# Antibody Fv variants against a Caballeronia YggL family protein

The target was a YggL family protein from unclassified Caballeronia.

Target sequence: MAKNYNRRQRKKLHLGEFQELVFRARAQLVQALDAEQIDILIDTFLEECVEANGMLVCGGINEDGLAFCVQSERLRGSATDSQREIMRQWLEGRPEFIDIEISALMDGWYGYPDD

Starting Fv, numbered sequentially along each chain: VH: QVQLQQSDAELVKPGASVKISCKASGYTFTYLNLHWAKQKPEQGLEWIGYIYSGSGKTKYNEKFKGKATLTADKSSSTAYMQLNSLTSEDSAVYFCKRNDPKHWGQGTTLTVSS VL: DIQMTQSPASLSVSVGETVTITCRASENIRNWLAWYQQKQGKSPQLLVYAASRLADGVPSRFSGSGSGTQYSLKINSLQSEDFGSYYCQHFNLDLLTFGGGTRLEIK

Modelled complex:
């Protein structure tokens, strides 16, 4: 019999309506960029893709490519499929990236268990 | 499929202004930059600038500051380039293109003639 | 700002010949270069990006090469549909610079 948690318990445990969903974005660079170009590209990505669309990110862009974990900028909010699509289209429209991978939404606190 | 459909050819007099349109379809207009380029007859291509349609942010080639003004209308998925104070040097084909190297509009021919 | 110098400006050749078009950058551009084909009255069509990567659907008789400041587009065994104009383009993130073009004509 599944346990029913009350609202306080769900809030503290990050369950139900208090779940916070995230996703991962990865891509490779088509060619190497120098450090100044990478700084500019990061700033452009943050301004156009991330901040303009209500996201927060953890990760970076380096000589190996782009890798970020993406969450909502709203306190206790979830990332959305709309934001996943924004990220995919932004990366696909840039000439710097290839092999773009956008994960499904996953629980930011518990993750998805291994199958 | 991605399409960039530009407005029809224009014949205008010196000193006038013109507004060339680029209607986007097949992708979300507000997510990507659109670039504009100029090609004079039997000459090469020149980059004019871009607009990020999501925010209206623009960047211009210094040569075209004051000559070109880029705008975007999100509701119609249409980018615009206005060219001011036209002279015969502005007679050219103008292209819009997406940020990626593959997708270009068909071009708009501008003829400036007295 | 980076300058792109393309040569030759024009070239007359016959079907079946091999052609090389060159593009010189004023500084090292780290292979951030594309090649386009443009037919008269049409928009440019991508042939090569990242100096040597063939775009999808482009025939294998086209190839790009080079590094640093010197880049080339090679067309092996020209076909009748290959005549037109060719342009190189440098990408510096959102800043674009085009070469002057090469007009490829039937001899």
């Amino acid at each position: 019999m599944a346990k029913n948690y009350n609202r306080r318990q769900r809030k503290k445990l990050h369950l139900g309506e208090f779940q916070e969903l995230v996703f991962r974005a990865r891509a490779q660079l088509v060619q190497a960029l120098d450090a100044e170009q990478i700084d500019i590209l990061i700033d452009t990505f943050l301004e156009e893709c991330v901040e303009a669309n209500g996201m927060l990110v953890c990760g970076g862009i380096n000589e190996d490519g782009l890798a970020f974990c993406v969450q909502s900028e709203r306190l206790r909010g979830s990332a959305t499929d709309s934001q996943r699509e924004i990220m995919r289209q932004w990366l696909e429209g840039r000439p710097e990236f290839i092999d773009i991978e956008i994960s499904a939404l996953m629980d930011g606190w518990y993750g998805y268990p291994d199958d | 499929q991605v399409q960039l459909q530009q407005s029809d050819a224009e014949l205008v007099k010196p000193g006038a202004s013109v507004k060339i349109s680029c209607k986007a379809s097949g992708y979300t207009f507000t997510y990507l930059n659109l670039h504009w380029a100029k090609q004079k007859p039997e000459q090469g291509l020149e980059w004019i600038g871009y607009i990020y349609s999501g925010s209206g942010k623009t960047k211009y080639n210094e040569k075209f500051k004051g000559k070109a003004t880029l705008t975007a209308d999100k509701s119609s998925s249409t980018a615009y380039m206005q060219l001011n104070s036209l002279t015969s040097e502005d007679s050219a084909v103008y292209f819009c293109k997406r940020n990626d190297p593959k997708h270009w509009g068909q071009g708009t021919t501008l003829t400036v003639s007295s | 700002d980076i300058q792109m110098t393309q040569s030759p400006a024009s070239l007359s050749v016959s079907v079946g010949e091999t052609v090389t078009i060159t593009c010189r950058a004023s500084e090292n551009i780290r292979n951030w270069l594309a090649w386009y084909q443009q037919k008269q009255g049409k928009s440019p069509q991508l042939l090569v990006y990242a100096a040597s990567r063939l775009a999808d659907g482009v025939p294998s008789r086209f190839s790009g090469s080079g590094s640093g400041t010197q880049y080339s587009l090679k067309i092996n065994s020209l076909q009748s549909e290959d005549f037109g104009s060719y342009y190189c383009q440098h990408f510096n993130l959102d800043l674009l610079t085009f070469g002057g073009g090469t007009r490829l004509e039937i001899k």

All structures and binding outcomes were computer predictions, not measurements.

## 1. VH position 32

In CDR-H1, L32, which lay against target W90 and G93, was mutated to N. Predicted binding was much stronger, and the variant became the working design. N32 only grazed G93, but VH Y31 reached target W90 and VH N99 reached P95. The smaller, polar residue may have let these loops settle differently.

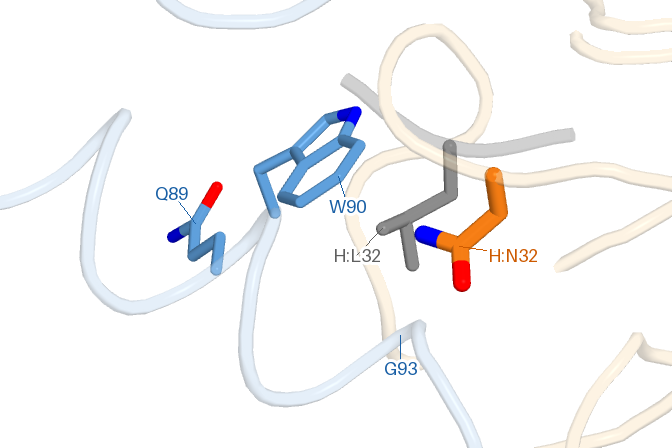
VH L to N at position 32 near target Q89, W90 and G93, with the old side chain gray, the new orange and target residues blue. These views use one predicted model apiece and draw its polar contacts as dashes; some don't hold up in repeat predictions, and the text doesn't count them.

## 2. VL position 32

The mutation was W to F in CDR-L1, where W32 contacted target V30, Q31, L33 and E96 and hydrogen-bonded to the A32 backbone. It was predicted to impair binding severely and was dropped. No reliable pose emerged, so the loss of the indole's hydrogen-bond donor was only a possible cause.

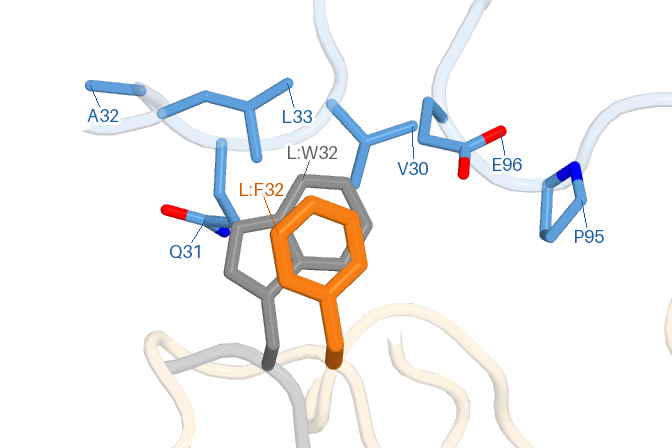
VL W to F at position 32, with target V30–L33, P95 and E96.

## 3. VH position 101

CDR-H3 P101, which brushed target P95, became L. Predicted binding was essentially unchanged, and P was retained. L101 packed against P95, but VL F91 lost target E96, perhaps offsetting the gain.

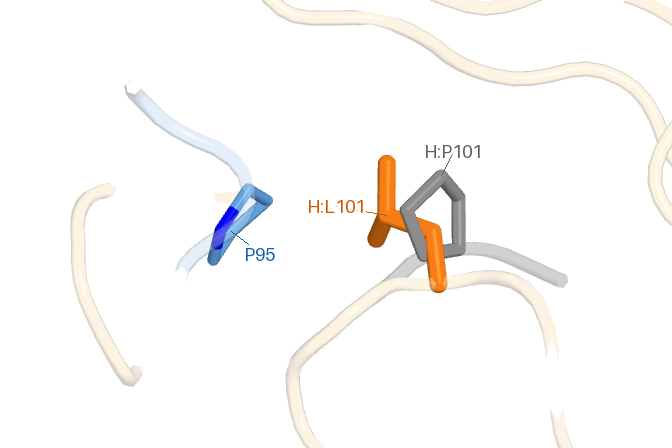
VH P to L at position 101, beside target P95.

## 4. VL position 32

W32, which spanned target V30–L33 and E96, was changed to M. This variant was predicted to bind far more weakly and was discarded. M32 touched V30, P95 and E96 but lost Q31, L33 and the A32 hydrogen bond. A flexible thioether apparently could not replace the broad indole.

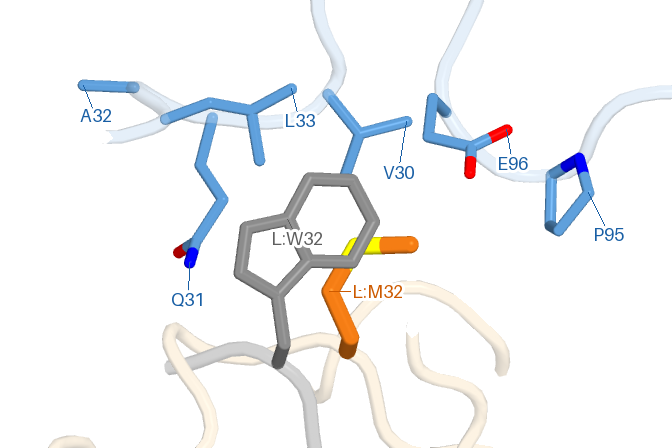
VL W to M at position 32, with target V30–L33, P95 and E96.

## 5. VL positions 30 and 92

R to W at position 30 (CDR-L1) accompanied N to Q at position 92 (CDR-L3). R30 had touched target D34, and N92 had hydrogen-bonded to Q37. Predicted binding was much weaker, and neither was kept. W30 still met D34, while Q92 only skimmed Q37. Losing either that bond or the positive charge beside D34 could have contributed.

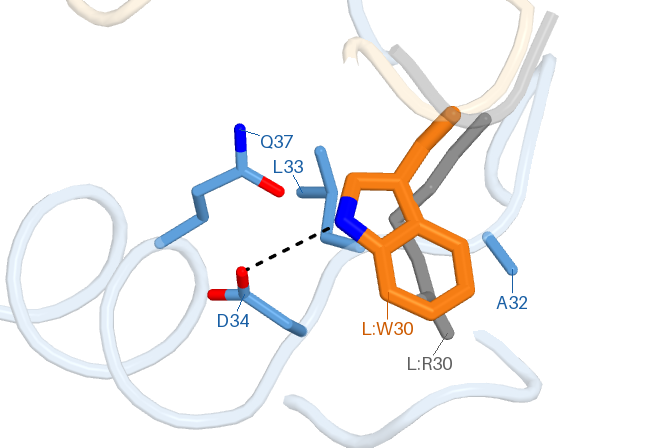
VL R to W at position 30, with target A32, L33, D34 and Q37.

## 6. VH position 31 and VL position 30

VH Y31, resting on target I86, Q89 and W90, became K, and VL R30, beside target D34, became N. The pair was predicted to impair binding greatly and was rejected. With no dependable pose, contacts could not explain the result.

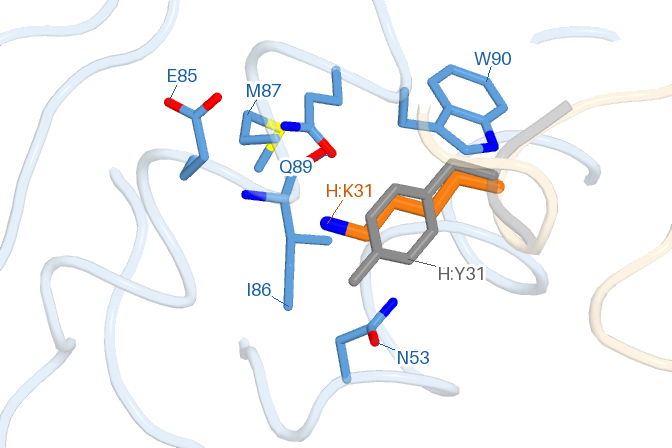
VH Y to K at position 31, overlaid on the earlier design's pose near target I86, Q89 and W90.

## 7. VL position 50

In CDR-L2, A50, adjoining target Q31, was mutated to S. Predicted binding stayed about the same, so A remained. S50 preserved the contact, suggesting room for a small hydroxyl.

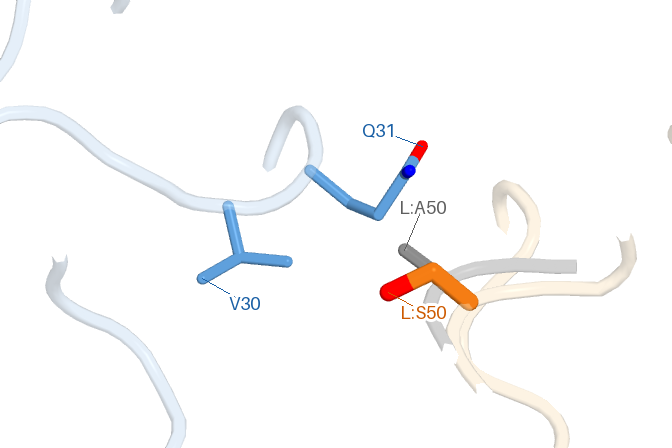
VL A to S at position 50, with target V30 and Q31.

## 8. VL positions 30 and 53

R30, next to target D34, became Y, while CDR-L2 R53, which touched target V30 and hydrogen-bonded to its backbone, became L. The variant was predicted to bind more weakly and was set aside. Y30 grazed Q31, A32 and D34, and L53, lacking a side-chain donor, held no stable contact. Either loss might have been responsible.

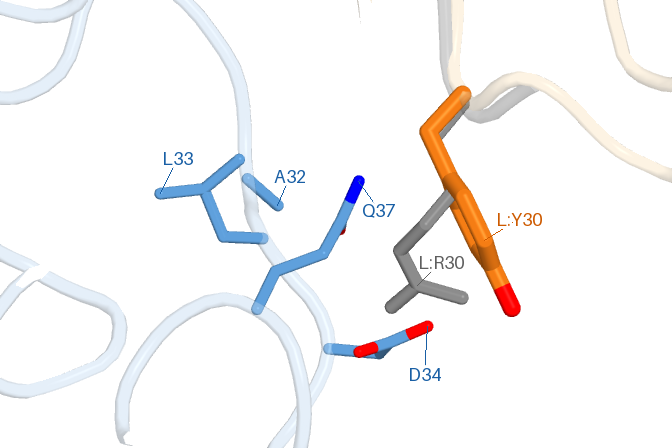
VL R to Y at position 30, with target A32, L33, D34 and Q37.

## 9. VL position 50

A50, which touched target Q31, was changed to H. Predicted binding was far weaker, and A was kept. H50 met target V30 and hydrogen-bonded to the P95 backbone, but VL W32 lost V30 and VL R53 lost its hydrogen bond there. The rigid ring probably crowded its neighbors.

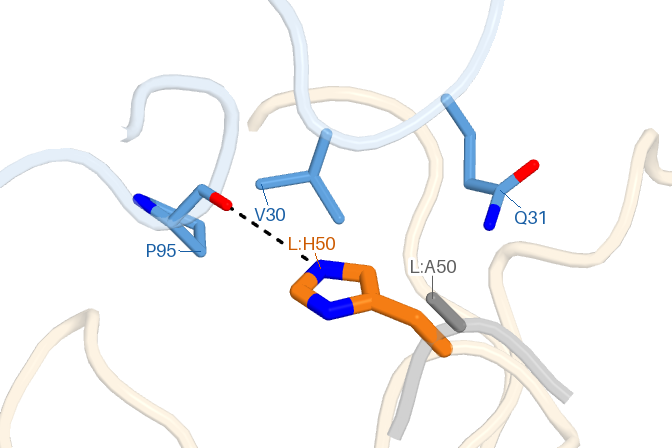
VL A to H at position 50, with target V30, Q31 and P95.

## 10. VH positions 28 and 31

CDR-H1 received T to I at position 28 and Y to V at position 31. T28 had hydrogen-bonded to target Q89, and Y31 had covered I86, Q89 and W90. The pair was predicted to improve binding and entered the working design. I28 packed against E85, I86 and Q89, hydrogen-bonding to Q89 through its own backbone, while V31 retained Q89 and W90. These branched, nonpolar residues may have fitted the helix better together, though neither was tested alone.

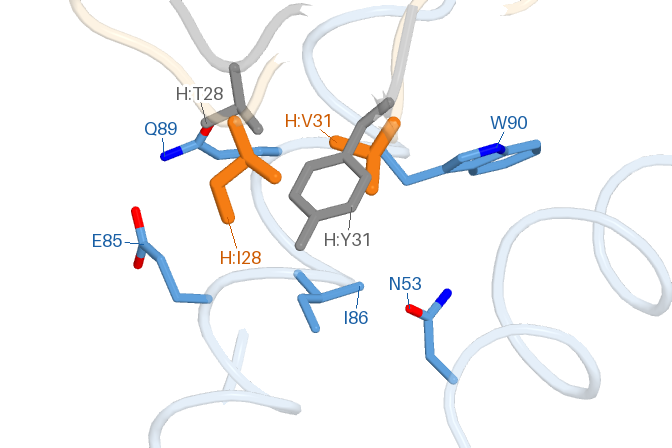
VH T to I at position 28 and Y to V at position 31, with target E85, I86, Q89 and W90.

## 11. VL positions 31 and 93

CDR-L1 N31, against target Q31, and CDR-L3 L93, against Q37 and I40, both became F. Predicted binding was weaker, and both were dropped. F31 kept Q31, whereas F93 met I40 and L41 but left Q37. VL N92 also lost its Q37 hydrogen bond, possibly displaced by the adjacent ring.

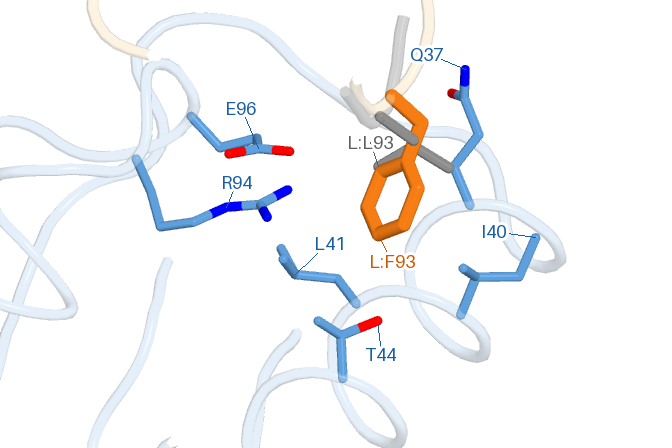
VL L to F at position 93, with target Q37, I40 and L41.

## 12. VL position 32

W to F at position 32 was repeated in the updated working design, where W32 still engaged target V30–L33 and E96. The variant was predicted to bind more weakly, so W stayed. F32 contacted V30, Q31, L33 and E96 but could not hydrogen-bond to the A32 backbone. VL R30 took up that bond, yet VL N31 and Y49 lost contacts. The indole's size and NH both plausibly mattered.

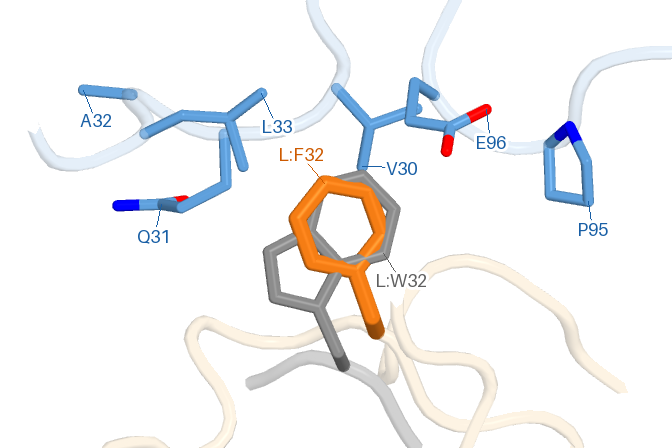
VL W to F at position 32, with target V30–L33, P95 and E96.

## 13. VH position 52

CDR-H2 Y52, lying against target E48, became R. The mutation was predicted to impair binding and was not retained. R52 formed salt bridges with E47 and E48, while VH N99 lost target P95. The contacts offered no clear explanation, although exposed salt bridges often barely repay their desolvation cost.

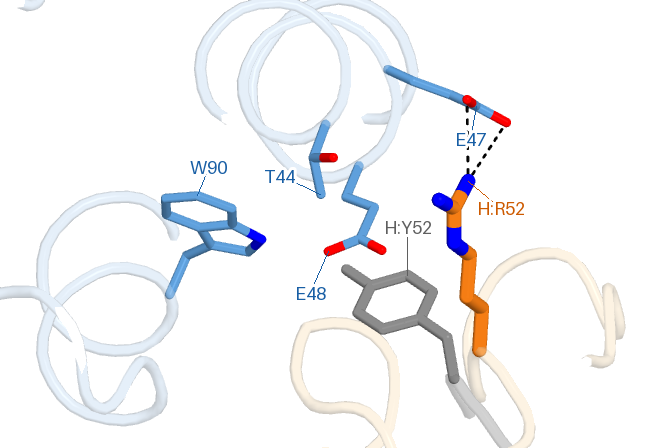
VH Y to R at position 52, with target E47 and E48.

## 14. VL positions 49 and 50

Framework Y49, touching target V30, became N, and A50, touching Q31, became Q. Predicted binding changed little, and the working design stood. N49 made no lasting contact, but Q50 reached V30 and hydrogen-bonded to Q31. Flexible Q may have compensated for the missing ring, and for VL N92 losing its bond to target Q37.

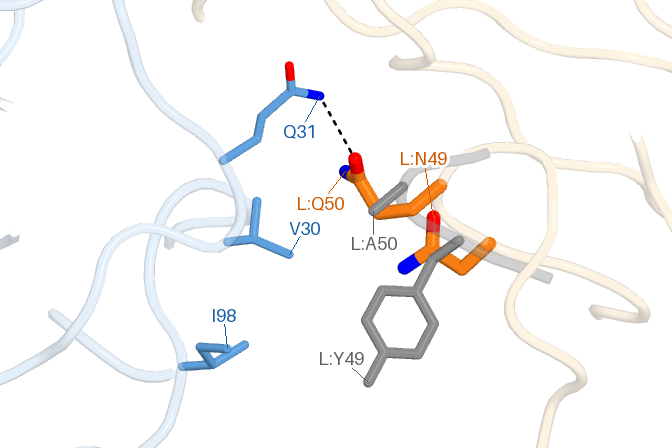
VL Y to N at position 49 and A to Q at position 50, with target V30, Q31 and I98.

## 15. VH positions 31 and 32

V31, on target Q89 and W90, reverted to Y, and N32, grazing G93, reverted to L. The variant was predicted to bind much more weakly and was rejected. Y31 met I86 and Q89, and L32 met G93, but neither held W90. VH I28 lost target E85 and I86, and VH N99 lost P95, suggesting that the bulkier pair unseated nearby residues.

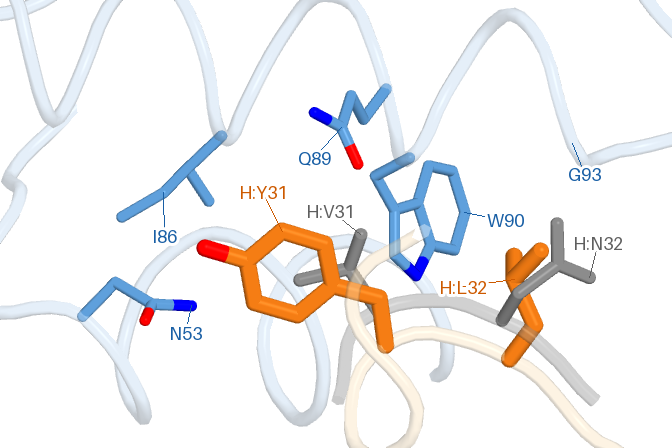
VH V to Y at position 31 and N to L at position 32, with target I86, Q89, W90 and G93.

## 16. VH position 27 and VL position 31

CDR-H1 Y27, brushing target Q89, and VL N31, against target Q31, each became F. Predicted binding was weaker, and neither was carried forward. Both contacts persisted, though VL A50 lost Q31. The cause remained unclear.

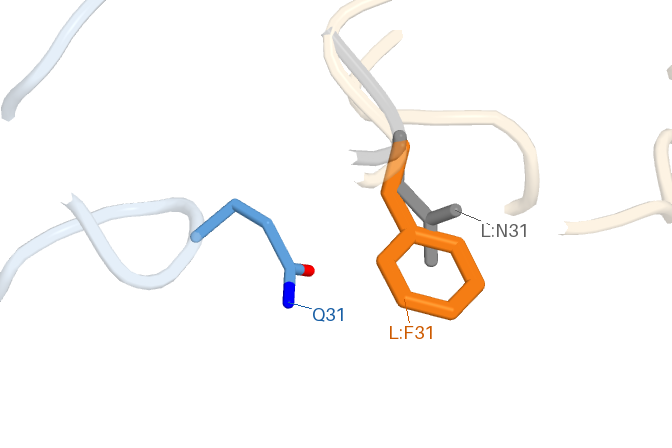
VL N to F at position 31, beside target Q31.

## 17. VL positions 32 and 92

W to F at position 32 was combined with N to D at position 92. W32 had engaged target V30–L33 and E96, and N92 had hydrogen-bonded to Q37. The pair was predicted to impair binding and was discarded. F32 gained P95 but lost Q31 and the A32 bond, while D92 scarcely reached Q37. Since F32 alone had already weakened predicted binding, the contribution of D92 was uncertain.

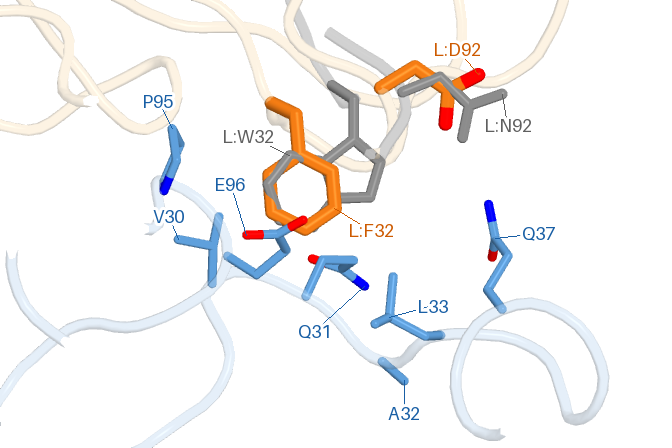
VL W to F at position 32 and N to D at position 92, with target V30–L33, Q37, P95 and E96.

## Final design and target preferences

Variant 10 was the best overall: VH: QVQLQQSDAELVKPGASVKISCKASGYIFTVNNLHWAKQKPEQGLEWIGYIYSGSGKTKYNEKFKGKATLTADKSSSTAYMQLNSLTSEDSAVYFCKRNDPKHWGQGTTLTVSS VL: DIQMTQSPASLSVSVGETVTITCRASENIRNWLAWYQQKQGKSPQLLVYAASRLADGVPSRFSGSGSGTQYSLKINSLQSEDFGSYYCQHFNLDLLTFGGGTRLEIK

It carried VH I28, V31 and N32, and was predicted to bind far more tightly than the starting Fv, with a confidently modelled interface.

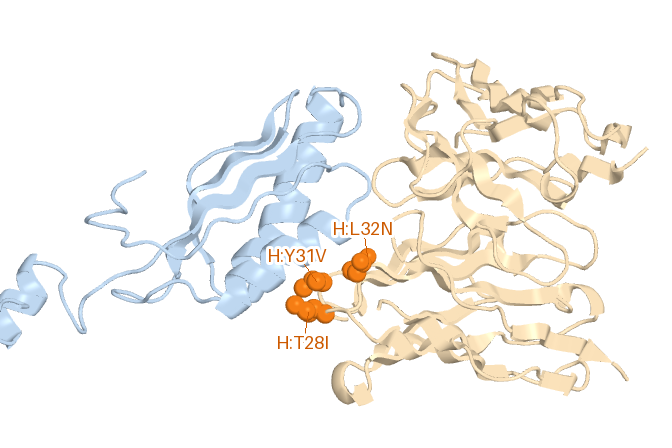
The final complex, with the target pale blue, the binder pale orange and side chains differing from the start as orange spheres.

Along the target helix bearing E85, I86, Q89 and W90, the predictions favored branched, nonpolar VH I28 and V31 as a pair, with small, polar N at VH 32. VH N99 engaged target G93 and P95, and aromatic VH Y52 was preferred to R against target E48.

At the target's V30–L33 loop, they favored VL W32, whose broad ring and hydrogen-bond donor neither F nor M replaced. VL 50 accepted A or S, or Q alongside N49, but not H. Evidence for keeping VL R30, N31, R53, N92 and L93, facing target V30, Q31, D34, Q37 and I40, came only from paired mutations. VL F91 on target P95 and the VL D94 salt bridge to target R94 went untested. Overall, the predictions disfavored replacing VL W32, adding rings around it, and restoring bulk at VH 31 and 32.